# Supplementary Note: Sequential Mutation of a Minibinder against a *Nocardiopsis* Phage Tail Fiber Protein

The target was a phage tail fiber protein from *Nocardiopsis*, possibly a single domain of it. The binder was a 67-residue minibinder.

Target sequence: MTNFVADFFDPMLDTGAETAVSASLHTSLPDSRGSAEVDGGAYSRQSVTWSDASGGTLTASSGVTFSVPSDTTVSHIGFWGSGGTWKGSARLNEPQPFPSSGTLTIDPLTISLENAE

Starting binder sequence: SVTLIMHPEFVEFVSEDEFEELEEEYEAEYNESNGVYLFEDEDGRNFLAVYDEDLGGYNIYELRFSQ

A model of the two together, with the target as the first chain:
Amino acid sequence: MTNFVADFFDPMLDTGAETAVSASLHTSLPDSRGSAEVDGGAYSRQSVTWSDASGGTLTASSGVTFSVPSDTTVSHIGFWGSGGTWKGSARLNEPQPFPSSGTLTIDPLTISLENAE
Amino acid sequence: SVTLIMHPEFVEFVSEDEFEELEEEYEAEYNESNGVYLFEDEDGRNFLAVYDEDLGGYNIYELRFSQ
Repeated sequence: MTNFVADFFDPMLDTGAETAVSASLHTSLPDSRGSAEVDGGAYSRQSVTWSDASGGTLTASSGVTFSVPSDTTVSHIGFWGSGGTWKGSARLNEPQPFPSSGTLTIDPLTISLENAE
Repeated sequence: SVTLIMHPEFVEFVSEDEFEELEEEYEAEYNESNGVYLFEDEDGRNFLAVYDEDLGGYNIYELRFSQ
């Protein structure tokens, strides 16, 4: 358990989390190598840029939009560093089904650094 | 919209001598705003090192997504 105040995290978010330079979509929980990534159609990973952290929260400068192939249900978003290094994933609040191809926009995209429970 | 939660998860305590080796190996960056070192290992995992005055060394945490 840690008990840091929220603004303690802002320099760490700016230095550490901003190393995540692209995002990906996944159809199930990825492993430590970024498994289960969406593939096909016009899908590709999308670049992410970040605004300065504030109040323990880092926000992408703009929304991130993906092309999603048909017959695909997106459940997770993943993050990658320069050179393709896997950074981690998070579960979407709700799975997003695409019976027909379409687009998925994540806006806003935020990372919050919080004390561990 | 999507909000991801990251947590600093404790990894280990290292002595000052042990941290000096980590600092050199991973080119740890000191942040003057909060007095904490940040570094990334060869697998792309991000860590912070927080000095513990009582123990005379550093508590190492990994920044991990929790959801």

All structures were modelled, and every shift in binding was a prediction, not a measurement.

## The site

The binder's first strand ran alongside a target strand. Binder V2, L4 and M6 formed backbone hydrogen bonds with target residues between P108 and E114, while their side chains met a greasy surface that included F79, I111 and L113. Binder F65 lay against F79, G88 and I111. A second patch, made of target F8, P11, M12 and T15, faced binder N31, N34, V36, L38 and L48. Between these areas, binder E40 formed a salt bridge with target K87.

In each round, mutations were placed in the best design so far, called the parent.

## Round 1: L48→A

With the starting design as the baseline, L48→A was predicted to raise affinity for the target, and it was carried forward. L48 had packed on target M12, and the smaller A48 still did. Elsewhere, binder N34 gained P11, E40 gained T19 and V50 gained F8, while L63 lost L113. A smaller side chain may have let the neighboring residues settle closer.

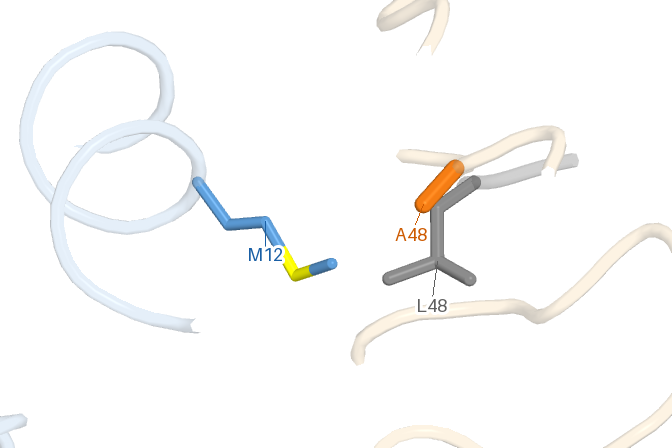
Close-up of L48→A in the binder, with target M12 in blue, the old side chain in gray and the new one in orange. Throughout, dashed lines are the polar contacts of just the one model drawn; the description keeps to bonds found in a majority of the models.

## Round 2: I5→P

I5→P, when placed in the parent, was predicted to shift binding strongly unfavorably, so the parent stood. I5 had packed on target E114 from within the first strand. With proline there, the model gave no reliable placement of the binder. Proline generally fits poorly inside a strand, which probably disturbed this one.

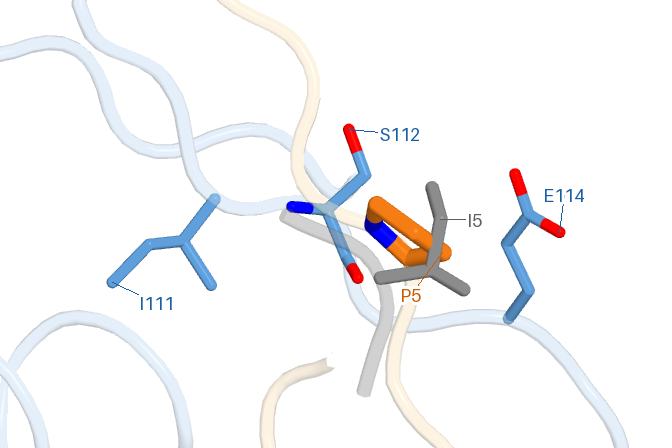
Close-up of I5→P laid onto the earlier design's pose, with target I111, S112 and E114.

## Round 3: H7→K/F65→Y

The H7→K/F65→Y form of the binder was predicted to grip the target more tightly, and it became the parent. H7 had touched target E114 and A116; K7 kept only A116. Y65 held the same neighbors as F65: K87, G88 and I111. A positive charge near acidic E114 may have helped, but the two mutations were not separated.

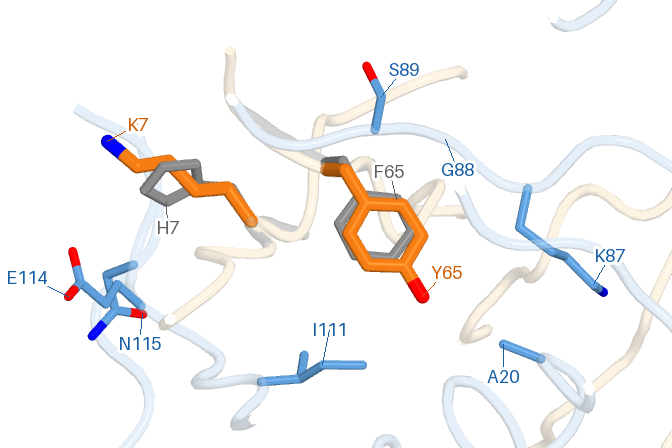
Close-up of H7→K and F65→Y, with target residues including K87, G88, I111 and E114.

## Round 4: V36→H

V36→H was predicted to weaken binding, and it was set aside. H36 still packed on target F8 and M12, as V36 had, and binder K7 even gained E114. The contact list therefore does not show a loss. A likely reason is that histidine, being more polar than valine, suited this greasy pair less well.

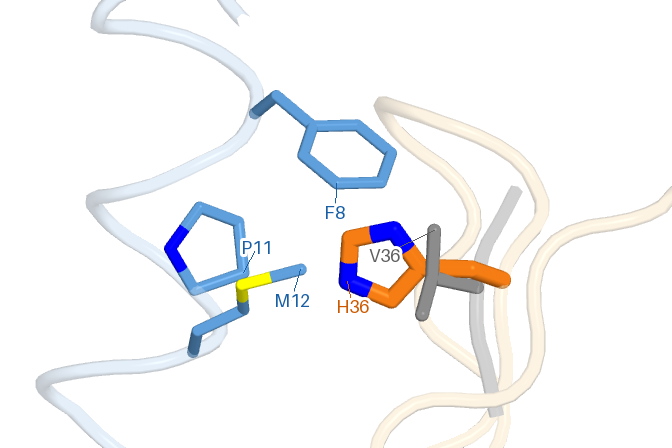
Close-up of V36→H, with target F8, P11 and M12.

## Round 5: E9→A/N46→E/L63→K

Given E9→A/N46→E/L63→K, the model would expect binding that is much diminished; the parent was kept. N46 had hydrogen-bonded to target T19, K87 and the backbone of G16. L63 had packed on M12, and E9 had only grazed A116. None of these contacts could be placed with confidence afterwards. A charged lysine facing M12 was probably unwelcome, though the three mutations cannot be told apart.

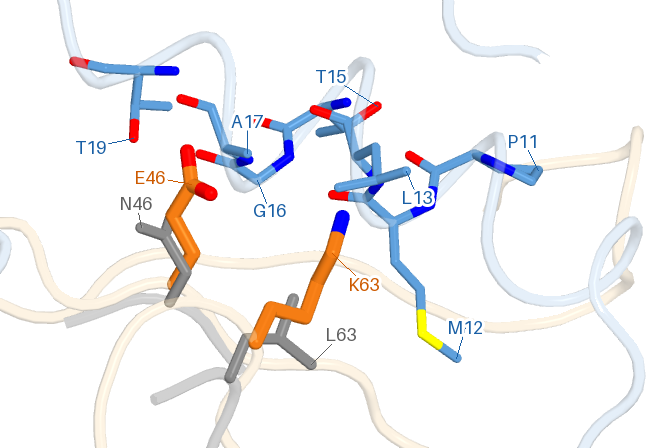
Close-up of N46→E and L63→K laid onto the earlier design's pose, with target residues including M12, G16 and T19.

## Round 6: T3→Q/N31→Y/G44→Q

With the parent as the baseline, T3→Q/N31→Y/G44→Q was predicted to lower affinity for the target greatly, and it was dropped. T3's hydrogen bond to target T110 moved to S112 in Q3. Y31 kept P11 and added T15. Q44 kept the backbone hydrogen bond to K87 and gained T85. Binder P8 lost T2 and F4, and N46 lost its bond to the G16 backbone. These losses seem too modest to explain so large a drop.

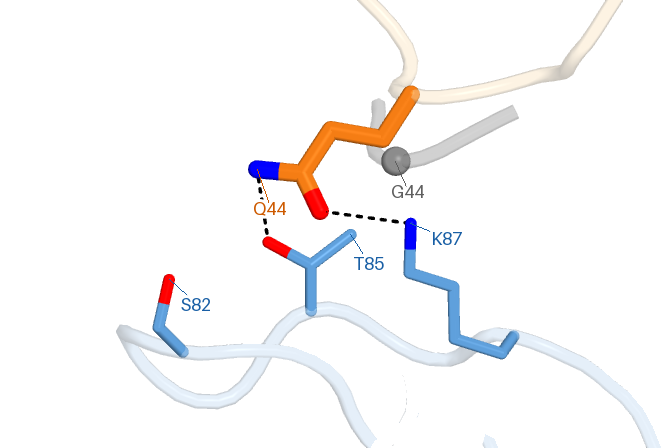
Close-up of G44→Q, with target S82, T85 and K87.

## Round 7: P8→I/E29→D/N34→E

P8→I/E29→D/N34→E, when placed in the parent, was predicted to leave binding about where it was, and the parent was retained. I8 gave up target T2 for M12 and gained backbone hydrogen bonding with E114. D29 stayed at the fringe of T15, like E29. E34 still packed on F8 and P11 but lost N34's hydrogen bond to the F8 backbone. Binder K7 now formed a salt bridge with E114. Gains and losses may simply have offset each other.

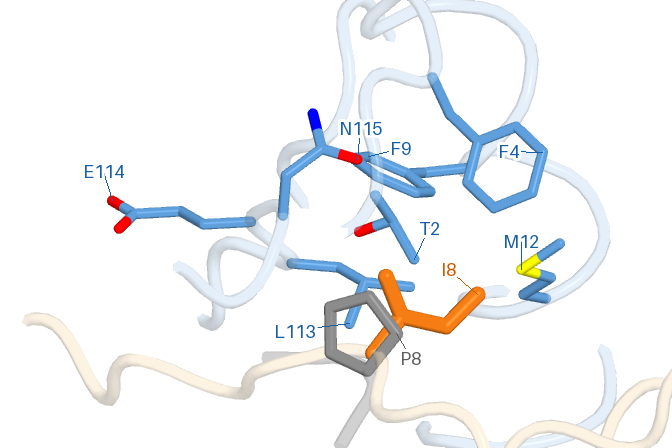
Close-up of P8→I, with target residues including F4, F9, M12 and E114.

## Round 8: S1→H/V50→L/L63→E

The S1→H/V50→L/L63→E form of the binder was predicted to grip the target less tightly, and it was not adopted. H1 packed on target P108 just as S1 had. L50 left F8 for F4, and E63 stayed against M12. Binder Y61 lost F4 and Y65 lost I111. Glutamate's charge beside greasy M12 is a plausible cost, but no mutation was tested alone.

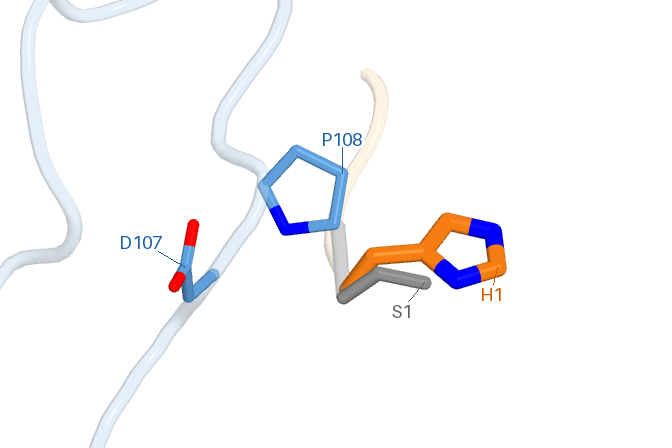
Close-up of S1→H, with target D107 and P108.

## Round 9: L4→A/P8→L

L4→A/P8→L was predicted to improve binding, and the pair was carried forward. A4 kept target F79, I111 and the backbone hydrogen bonds with T110 and S112, losing only A90. L8 traded T2 for M12 and L113 while holding F4 and F9. Binder V2 gained L92, Y65 gained F79 and Q67 gained L29; K7, N46 and Y61 each lost a contact. Leucine's greasy side chain probably suited the surface around position 8, although the pair shares the credit.

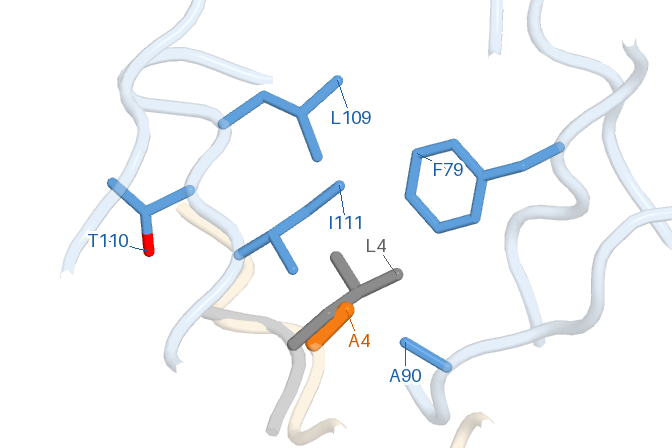
Close-up of L4→A, with target residues including F79, A90, T110 and I111.

## Round 10: A4→Y/V50→L/L63→A

Given A4→Y/V50→L/L63→A, the model would expect binding that is much diminished, so the parent stayed. A4 had sat against target F79 and I111, V50 against F8, and L63 against M12. No dependable pose remained for any of them. Tyrosine may have been too bulky for position 4, but the other two mutations could have contributed.

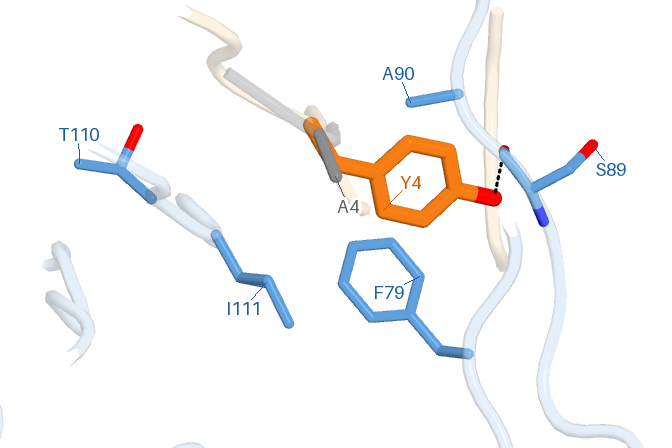
Close-up of A4→Y, with target F79, S89, A90, T110 and I111.

## Round 11: Y65→G

With the parent as the baseline, Y65→G was predicted to lower affinity for the target greatly, and it was rejected. Y65 had packed on target F79, K87, G88 and I111. Glycine has no side chain to cover them, and the model lost confidence in the whole arrangement. As a lone mutation, this points to the aromatic ring as important.

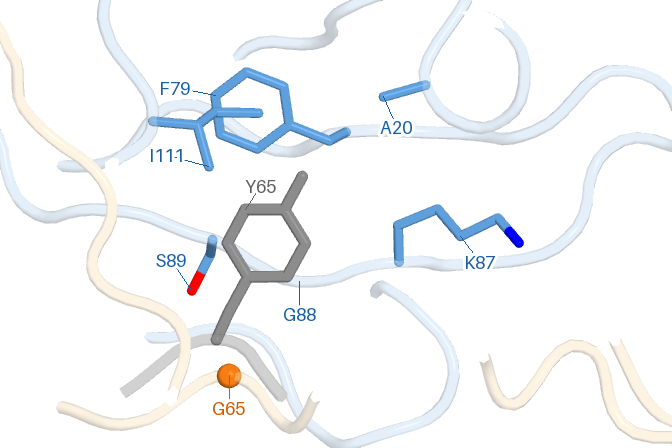
Close-up of Y65→G, with target residues including F79, K87, G88 and I111.

## Round 12: M6→N/E29→S/E40→W

M6→N/E29→S/E40→W, when placed in the parent, was predicted to shift binding strongly unfavorably; the parent was unchanged. M6 had packed on target I111 and L113 and bonded through its backbone with S112 and E114. E40 had held its salt bridge with K87, and E29 had lain at the edge of T15. None of this survived in a trustworthy pose. Tryptophan cannot replace glutamate's charge opposite K87, which may be part of the reason.

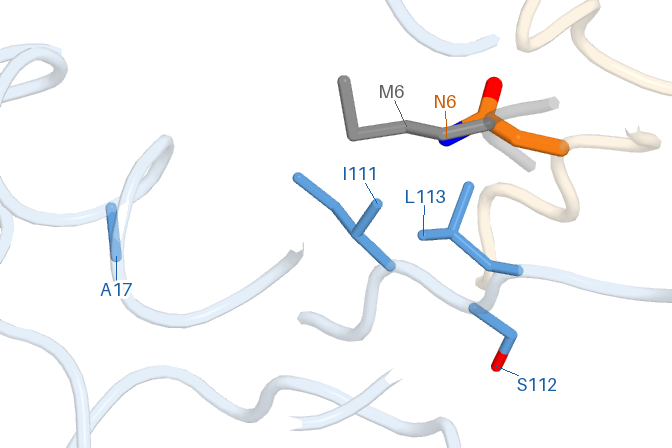
Close-up of M6→N, with target A17, I111, S112 and L113.

## Round 13: N31→I

The N31→I form of the binder was predicted to grip the target more tightly, and it became the parent. N31 had packed on target P11; I31 kept that contact and added T15. Binder L63 lost M12. Because the mutation stood alone, the gain belongs to it, and a greasy side chain probably suited P11 better than a polar one.

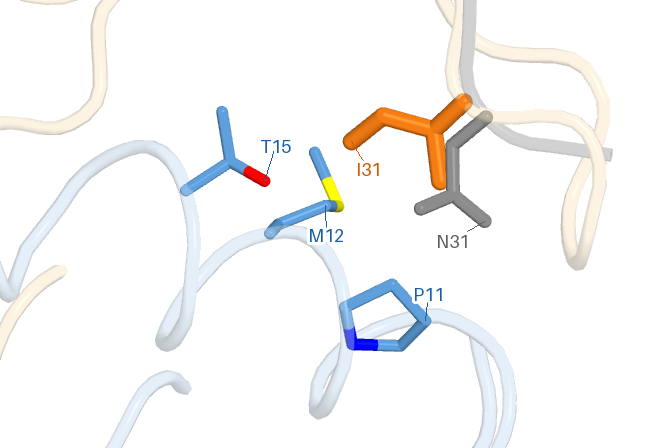
Close-up of N31→I, with target P11, M12 and T15.

## Round 14: M6→P/K7→D

M6→P/K7→D was predicted to weaken binding severely, and it was discarded. M6 had shared backbone hydrogen bonds with target S112 and E114, and K7 had packed on E114. Neither was placed reliably afterwards. Proline lacks the backbone hydrogen that strand pairing commonly uses, a likely problem here, though K7→D also set a negative charge near acidic E114.

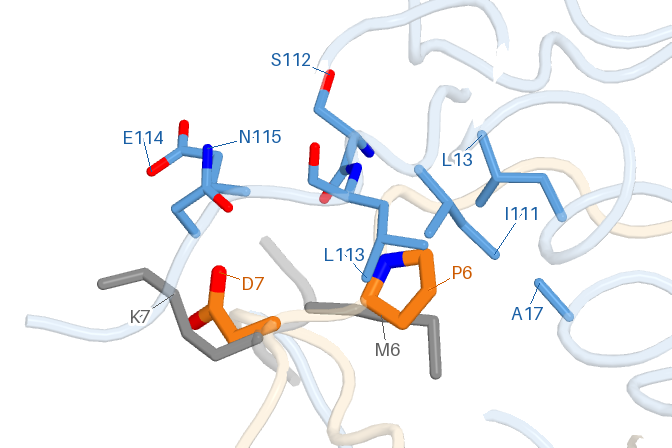
Close-up of M6→P and K7→D laid onto the earlier design's pose, with target residues including I111, S112, L113 and E114.

## Round 15: M6→Q/L38→F/Y65→F

Given M6→Q/L38→F/Y65→F, the model would expect binding that is improved, and all three were carried forward. Q6 kept every contact of M6, and F65 every contact of Y65. F38 held target T15 and exchanged M12 for G16. Binder I31 gained M12 and E40 gained T19, while L8 lost F9, N46 lost G16 and E29 came near like-charged E18. The larger F38 may have filled its patch better, but the gain belongs to the set.

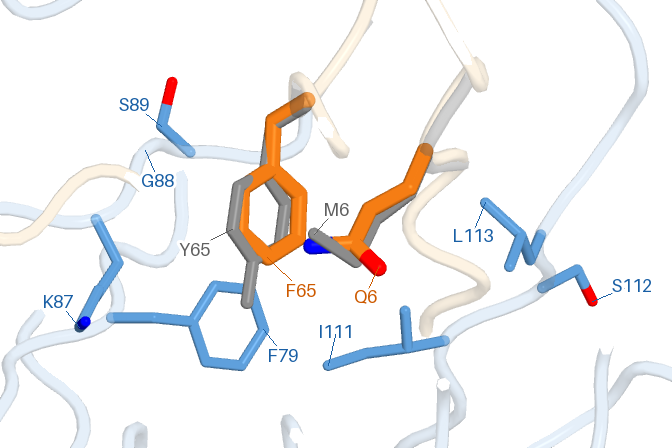
Close-up of M6→Q and Y65→F, with target residues including F79, K87, I111 and L113.

## Round 16: N34→F/G44→Y/Y61→W

With the parent as the baseline, N34→F/G44→Y/Y61→W was predicted to lower affinity for the target greatly, and it was not kept. F34 lost N34's hydrogen bond to the target F8 backbone but gained D7. Y44 kept its backbone bond to K87 and added T85; W61 kept T2 and F4. Binder K7 lost its salt bridge with E114, and L8 its backbone bonding there. Those first-strand losses may have mattered, but they hardly account for the full drop.

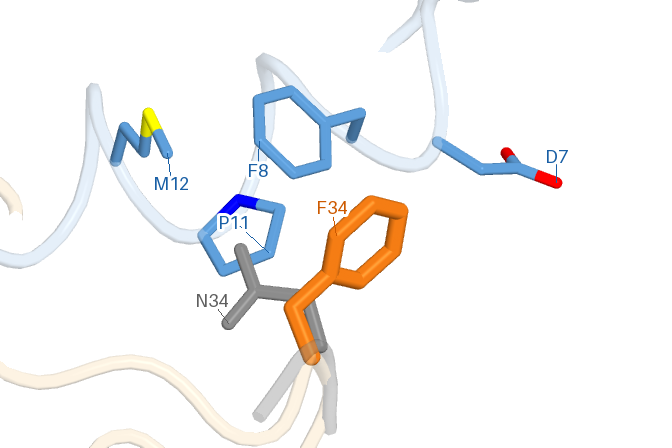
Close-up of N34→F, with target D7, F8, P11 and M12.

## Round 17: Q6→L/E40→R

Q6→L/E40→R, when placed in the parent, was predicted to shift binding strongly unfavorably, leaving the parent in place. L6 kept all of Q6's contacts. R40 lost the salt bridge with target K87 and T19, gaining a hydrogen bond to the T15 backbone. Binder K7 also lost its salt bridge with E114. Two positive charges at R40 and K87 would be expected to repel, though Q6→L was not tested separately.

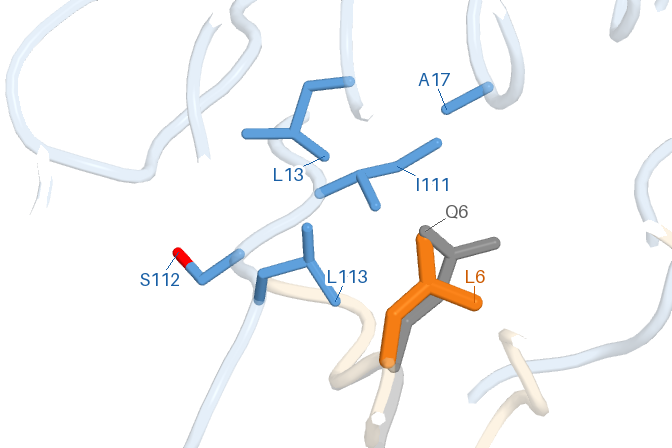
Close-up of Q6→L, with target L13, A17, I111, S112 and L113.

## The best design

The best design was the one from round 15, predicted to bind far better than the start. Whether it binds in reality is unknown.

Final binder sequence: SVTAIQKLEFVEFVSEDEFEELEEEYEAEYIESNGVYFFEDEDGRNFAAVYDEDLGGYNIYELRFSQ

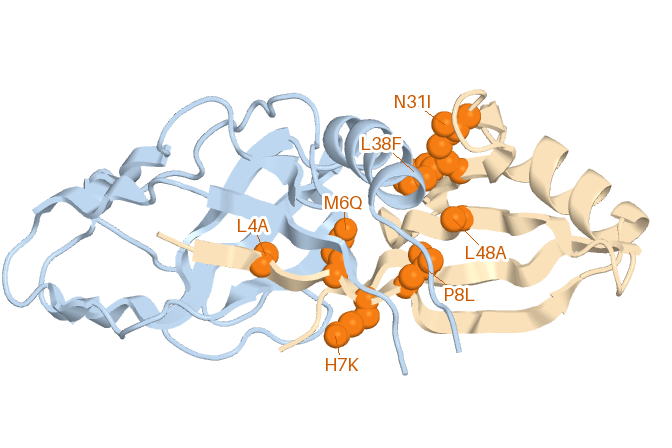
The whole final complex, with the target in pale blue, the binder in pale orange, and side chains that differ from the start as orange spheres.

## What this target wants from a binder

The predictions favored a first strand that kept its backbone pairing with target P108 to E114. Proline at position 5 was strongly disfavored, and proline at 6 failed alongside K7→D. Position 4 worked with leucine or alanine, while tyrosine failed in a group. Position 6 accepted methionine or glutamine. Lysine at 7 could pair with E114, and position 8 tolerated proline, isoleucine or leucine.

Position 65 called for an aromatic side chain against F79, K87, G88 and I111: phenylalanine and tyrosine both served, and glycine did not. Near P11, M12 and T15, isoleucine at 31 was favored, as was alanine at 48. Valine at 36 was preferred to histidine, and phenylalanine at 38 arrived in a favorable set.

Glutamate at 40 was best left facing K87, since both replacements belonged to strongly unfavorable sets. Charged residues at 63 also appeared only in unfavorable sets, as did changes at 44, 46 and 50. Those positions are better left alone until each is tested singly.